Interviewer: What chemical problem does this site pose?

Designer: The target, a 2'-5' RNA ligase family protein from an unclassified Cryobacterium, mixes hydrophobic side chains with histidines and charged groups across strands and loops. A binder must cover the greasy parts without leaving polar groups unpartnered. All structures and binding effects here are computed by prediction, not measured.

Interviewer: The target sequence is: MGRFVIILPLESLNVGDGFVTADWPLHVTVVPPFRTRCTAEQLREAMTAVARAREPLRITVGPDDWFGHRKDVLVSLVTDDGRIQKLHDNLLVTLRRCLVDHETLSHVGRGYRPHITATRHGRVTDGERYTLPQLALVDMATPHGDPPRVTRATVDLGGR

The starting binder, with 64 residues, is: GYLEKYEDVILDPDTYAMMSSKEIDKTFEEIANDPEVLSFVLKNAELLQEPFRKAFKDHLKKRR

Here is the predicted structure of the unmutated complex.
Amino acid sequence: MGRFVIILPLESLNVGDGFVTADWPLHVTVVPPFRTRCTAEQLREAMTAVARAREPLRITVGPDDWFGHRKDVLVSLVTDDGRIQKLHDNLLVTLRRCLVDHETLSHVGRGYRPHITATRHGRVTDGERYTLPQLALVDMATPHGDPPRVTRATVDLGGR
Amino acid sequence: GYLEKYEDVILDPDTYAMMSSKEIDKTFEEIANDPEVLSFVLKNAELLQEPFRKAFKDHLKKRR
Repeated sequence: MGRFVIILPLESLNVGDGFVTADWPLHVTVVPPFRTRCTAEQLREAMTAVARAREPLRITVGPDDWFGHRKDVLVSLVTDDGRIQKLHDNLLVTLRRCLVDHETLSHVGRGYRPHITATRHGRVTDGERYTLPQLALVDMATPHGDPPRVTRATVDLGGR
Repeated sequence: GYLEKYEDVILDPDTYAMMSSKEIDKTFEEIANDPEVLSFVLKNAELLQEPFRKAFKDHLKKRR
């Protein structure tokens, strides 16, 4: 049983890139952490199928907001005419057979709010524009690895 | 390890931000009832992300 997250990083990643848990590169989360019996290669293949129908996503950073049950986590909302929402929805459908107990996923479907969480080392600012060309699959079940988070697959939007 | 179960909540602000109030309360109570995890959290408070640290401290106060 593996545990992964699918993200759109602001700066493209390479397979093997690692992060400490407290210090992720800036990104938009597309599919929140999920458990699966699918292999990273099976997940990459599903991501590729969804990514072929897409162009790199142009986003505009919107206003700040505070997430969390106590409104204590600073985020920047993002806008893109609903394209991230469509990508999120299509990934959930395509990955349906891989998702163990998908009913336990929080903040999916209509509750999904695309955003970029501020980190200790950086954040984005209202009005900034980015082109997000890449989906990345990040392995979150490497408790004995160094680093504890590792990029296992990357797929270019519109790629072959 | 026993800390692996809680590592994301403790250290990752995205994980914390995306959890519901019910999930947070359950997680905080689980940590509070696990002496080894609780000891780690209390001894390493300055290494924790600030939203978690403040929210958990307040949770412990409310248990009394």

That is our first reference, and each trial modifies the best design so far. Do D to N at position 12 and A to M at position 17 reduce its predicted affinity?

Designer: No, they raise predicted affinity, and both are kept. The start has no reliable docking. Now the binder's M17 lies against the target's F67, V73, H115 and T117, while its loop residue N12 grazes T21 and W24. Methionine plausibly fills space that alanine cannot, though the substitutions aren't separated.

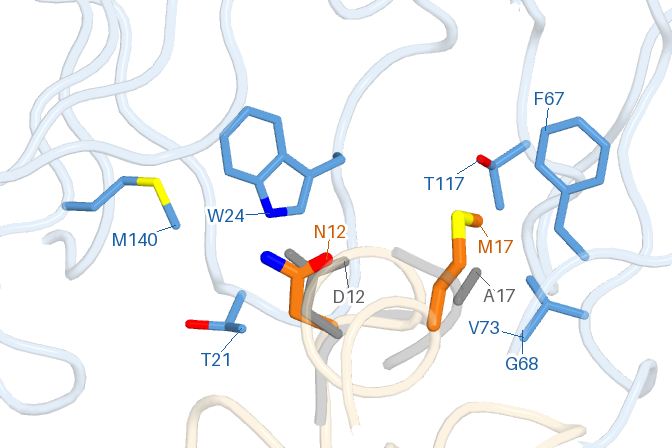
Positions 12 and 17 near target W24, F67, V73 and T117, with old side chains gray, new ones orange and target residues blue. Each close-up shows one of several predicted models, with close polar atoms joined by dashes; only those that persist from model to model count as bonds in the text.

Interviewer: Would D to Q at position 14 be expected to raise or lower binding?

Designer: Lower it, the prediction suggests. In the binder's second helix, D14 hydrogen-bonds to target T117; glutamine bonds to H27 and T29 instead. I infer that a short acid suits this polar spot better.

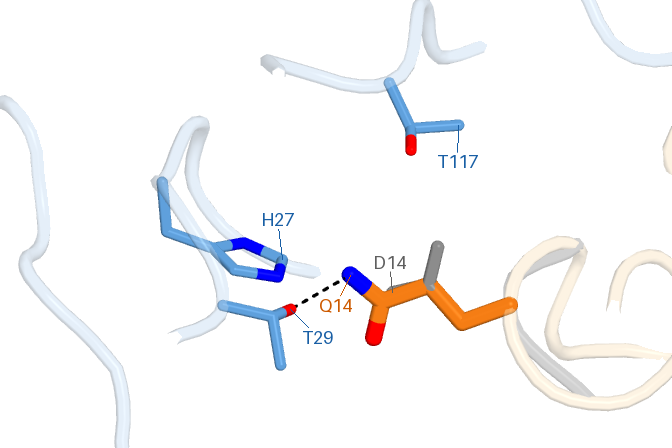
D to Q at position 14, beside target H27, T29 and T117.

Interviewer: With M to H at position 17 and I to F at position 24, would modelled binding suffer?

Designer: Yes, it is predicted to suffer, and the docking becomes uncertain. M17 had covered the patch around target F67, and I24, in the third helix, had rested on target R70. Either rigid ring might fit poorly.

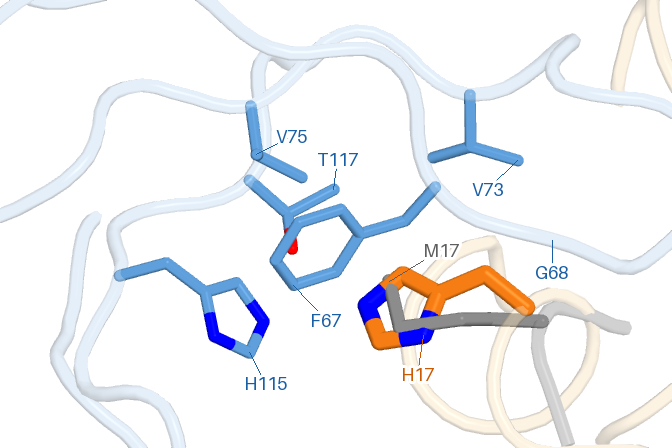
M to H at position 17, beside target F67, V73 and H115.

Interviewer: Does I to M at position 24 give better computed affinity than the reference?

Designer: Yes, better predicted affinity, so it stays. Isoleucine touched only target R70; methionine also reaches H69, probably through its length and flexibility. The binder's M19 backbone gains a hydrogen bond to H69 and its E7 gains one to T21, although its S21 and D25 lose their bonds to R70.

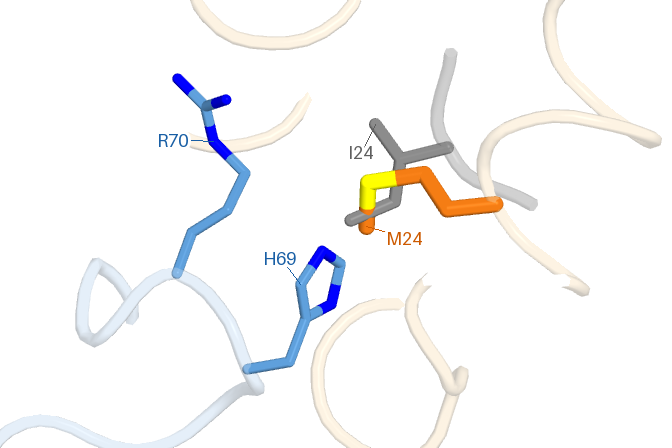
I to M at position 24, beside target H69 and R70.

Interviewer: Do M to L at position 24 and A to I at position 55 reduce modelled affinity?

Designer: Yes, sharply, in the prediction, with no dependable pose left. M24 and the fifth helix's A55 both lay against target R70. Branched side chains may crowd it, but either substitution could be responsible.

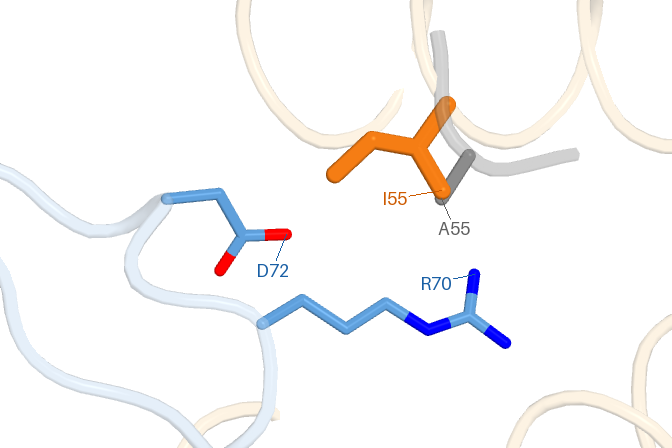
A to I at position 55, beside target R70 and D72.

Interviewer: Which way would predicted binding move with D to E at position 14, Y to F at position 16 and Q to G at position 49?

Designer: Far down, most likely, and no clear pose remains. In the reference, D14 hydrogen-bonds to target H27 and T117, Y16 bonds to D72, and Q49 only brushes A22. Lengthening the acid and removing tyrosine's hydroxyl could each disrupt a bond.

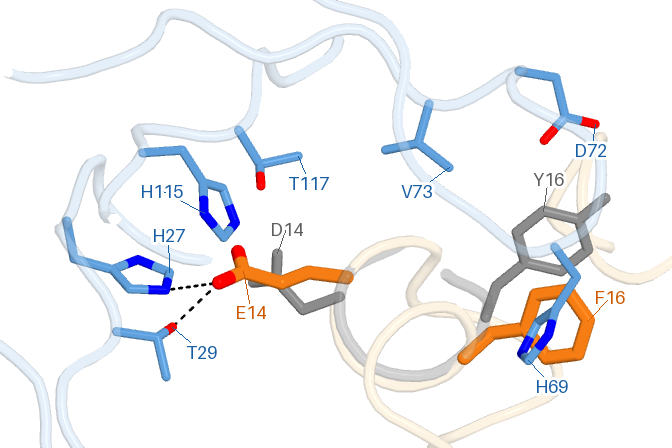
D to E at position 14 and Y to F at position 16, near target H27, D72 and T117.

Interviewer: Would binding be expected to suffer from M to L at position 17 alone?

Designer: Yes, predicted binding falls steeply and the docking is no longer trustworthy. M17 had nestled against target F67, V73 and T117. Leucine is also hydrophobic, so the patch seems to need methionine's slender, flexible shape.

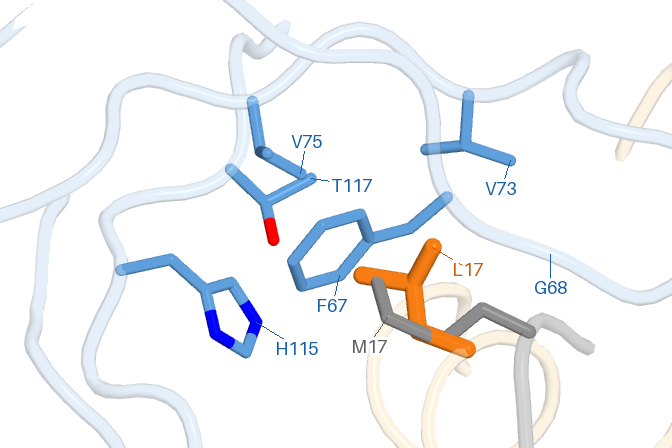
M to L at position 17, beside target F67, V73 and T117.

Interviewer: Do Y to E at position 2 and L to Q at position 47 improve on the reference?

Designer: Yes, computed affinity improves, and both carry forward. Position 2 has no lasting target contact either way. In the fourth helix, L47 skimmed target A22 and R120, whereas Q47 makes a backbone hydrogen bond with R120. The binder's E7 loses hold of T21, so the source of the gain is unclear.

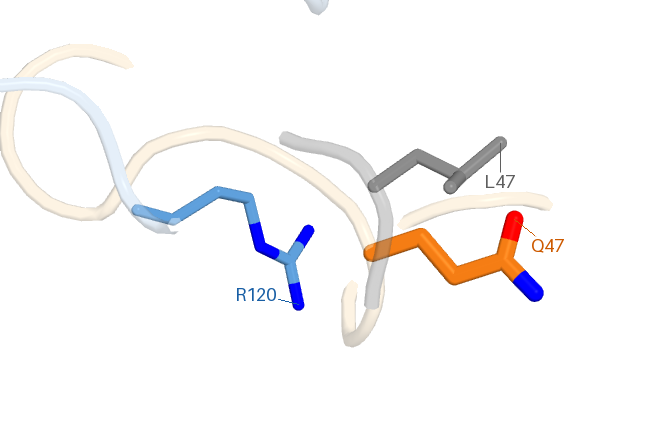
L to Q at position 47, beside target R120.

Interviewer: Do M to H at position 18, S to N at position 21 and A to P at position 45 reduce computed affinity?

Designer: Yes, the predicted loss is large. M18 touched target P32, S106 and H107; histidine keeps only H107. N21 sits more loosely on target H69 than serine did. P45, like alanine, stays off the target but may distort the fourth helix. Binder D14 also stops packing on T117, and Q47 loses its R120 bond.

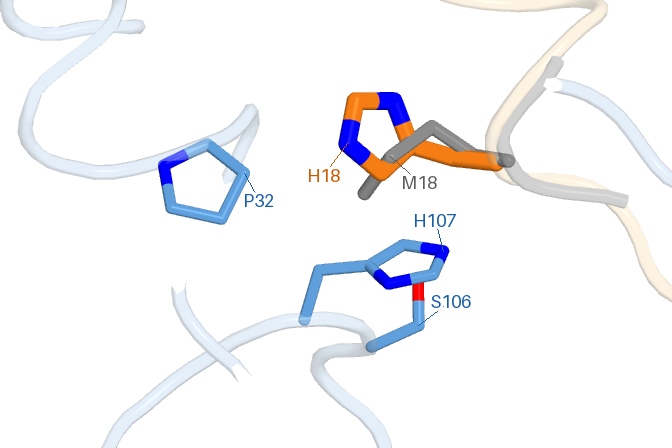
M to H at position 18, beside target P32, S106 and H107.

Interviewer: Would E to Q at position 4, D to P at position 14 and Y to F at position 16 be expected to raise or lower binding?

Designer: Lower it greatly, by prediction, leaving the docking unresolved. E4 had hydrogen-bonded to target H144. Proline cannot reproduce D14's bonds to H27 and T117, nor phenylalanine Y16's bond to D72. I can't apportion the loss.

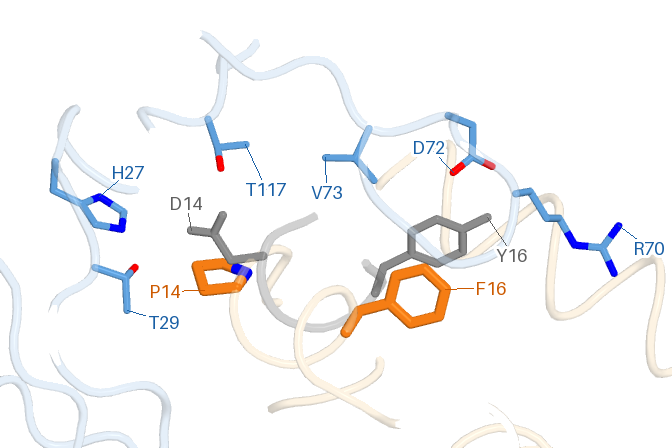
D to P at position 14 and Y to F at position 16, near target H27, D72 and T117.

Interviewer: With T to A at position 15, Q to L at position 47 and Q to N at position 49, would predicted binding suffer?

Designer: No, it is expected to improve, making this the reference. Position 15 stays off the target, the restored L47 trades the R120 bond for glancing contact with target A22 and R120, and N49 loses its light touch on both. Binder M18 also leaves P32. These contacts don't explain the gain.

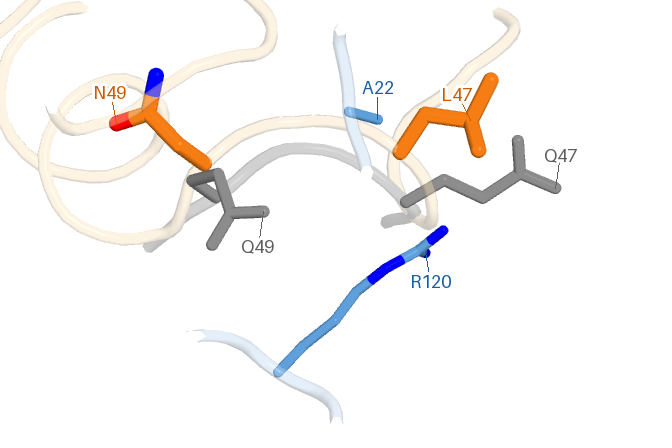
Q to L at position 47 and Q to N at position 49, near target A22 and R120.

Interviewer: Do M to F at position 17, S to P at position 21 and M to F at position 24 give better modelled affinity?

Designer: No, much poorer predicted affinity. F17 keeps target F67, V73 and H115 but loses T117, and binder E46 loses a backbone bond with R120. P21 still meets H69, and F24 both H69 and R70. Stiffer residues may touch the same partners yet fit less well.

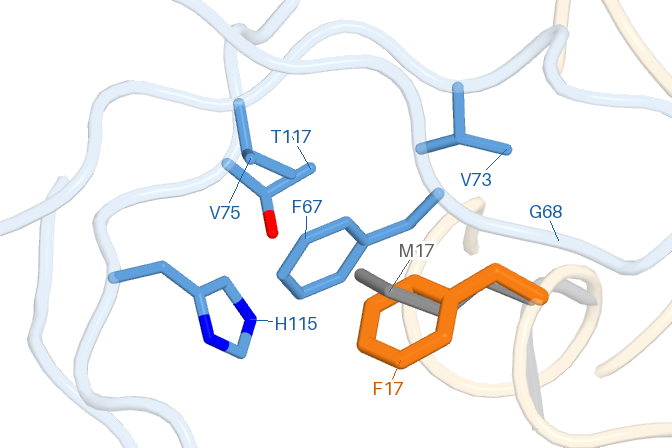
M to F at position 17, beside target F67, V73, H115 and T117.

Interviewer: Do N to Q at position 12 and M to I at position 17 reduce predicted affinity?

Designer: Yes, heavily in the model, which no longer places the binder with confidence. N12 only grazed target T21 and W24, so I suspect the branched isoleucine, replacing M17 on the F67 patch, though it isn't isolated.

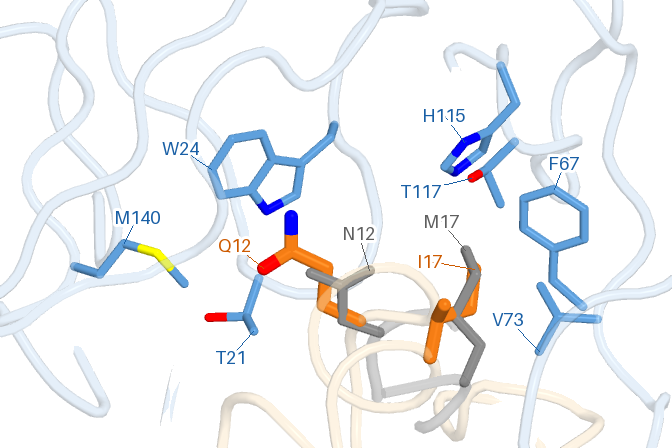
N to Q at position 12 and M to I at position 17, near target W24, F67 and V73.

Interviewer: Would E to P at position 2, S to T at position 20 and V to I at position 41 be expected to raise or lower binding?

Designer: Raise it, the prediction suggests, and all are kept. Positions 2 and 41 make no steady target contact, and T20 brushes H69 as serine did. Elsewhere, binder E7 regains its T21 bond and L47 settles onto A22, while E46 loses its R120 bond. The benefit may be indirect.

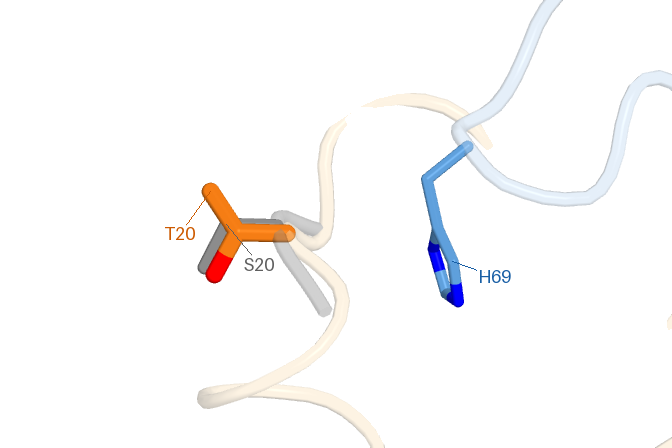
S to T at position 20, beside target H69.

Interviewer: Would computed binding suffer with A to E at position 55?

Designer: Yes, by prediction it would. Glutamate keeps alanine's contact with target R70 and adds a salt bridge, but it approaches the target's negative D72, and the binder's D58 loses its own bridge to R70. It apparently swaps one ion pair for another while adding repulsion.

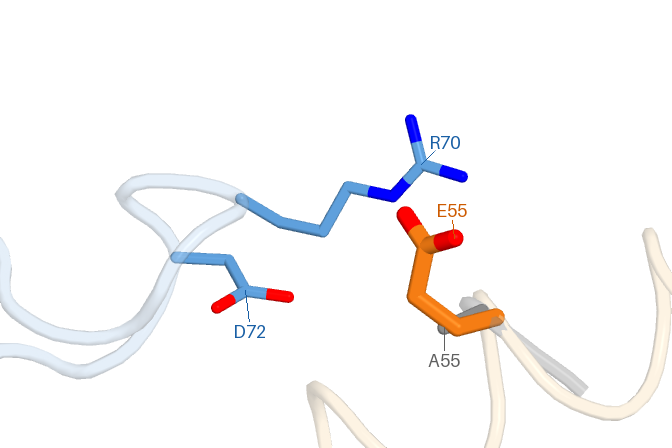
A to E at position 55, beside target R70 and D72.

Interviewer: Do E to Y at position 4 and M to I at position 17 give better predicted affinity?

Designer: No, far poorer computed affinity. Y4 lies on target P143 and H144, where glutamate only skimmed H144. I17 keeps F67 and V73 but exchanges T117 for G68, while binder M24 leaves R70 and L47 leaves A22. Isoleucine may seat the helix differently, though tyrosine could contribute.

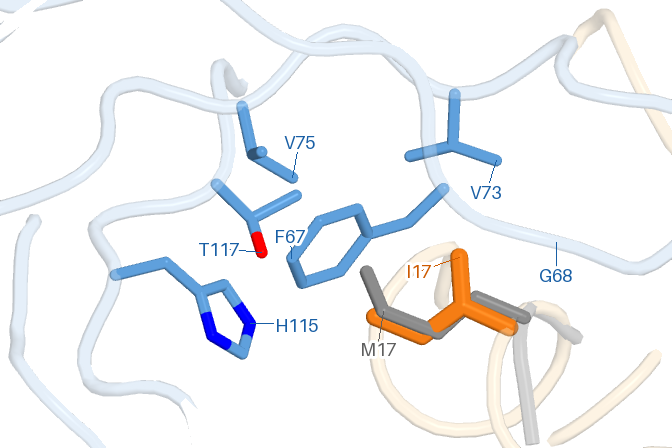
M to I at position 17, beside target F67, G68, V73 and T117.

Interviewer: Which design is best overall?

Designer: The one from trial 14, with a confident modelled interface and far better predicted binding than the start: GPLEKYEDVILNPDAYMMMTSKEMDKTFEEIANDPEVLSFILKNAELLNEPFRKAFKDHLKKRR

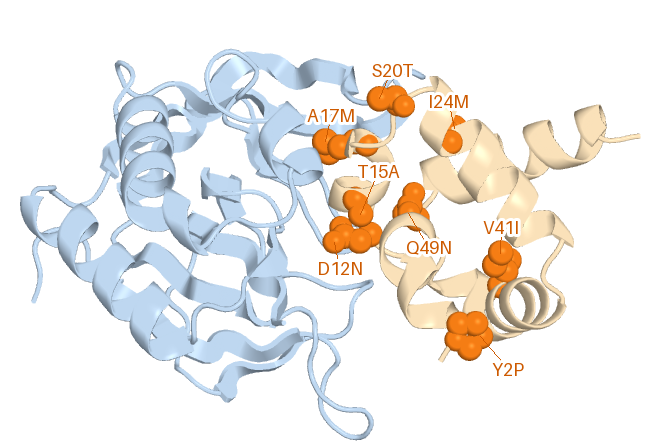
The final complex, target pale blue and binder pale orange, with side chains that differ from the start as orange spheres.

Interviewer: What does this target want from a binder?

Designer: The predictions favor flexible, unbranched methionines: M17 on target F67, V73 and T117, and M24 on H69 and R70. They favor a short acid at position 14 for H27 and T117, and small alanine at position 55, leaving R70 to the binder's D58. Y16 bonding to target D72 and M18 against H107 look worth keeping, though neither was changed alone. The binder's first helix adds D8, pairing with R3 and R149, and E7, bonding to T21.

The predictions disfavor branching at position 17 and, less certainly, rings at positions 17 and 24. They also argue against a longer side chain at position 14 and an acid at position 55, close to the target's D72.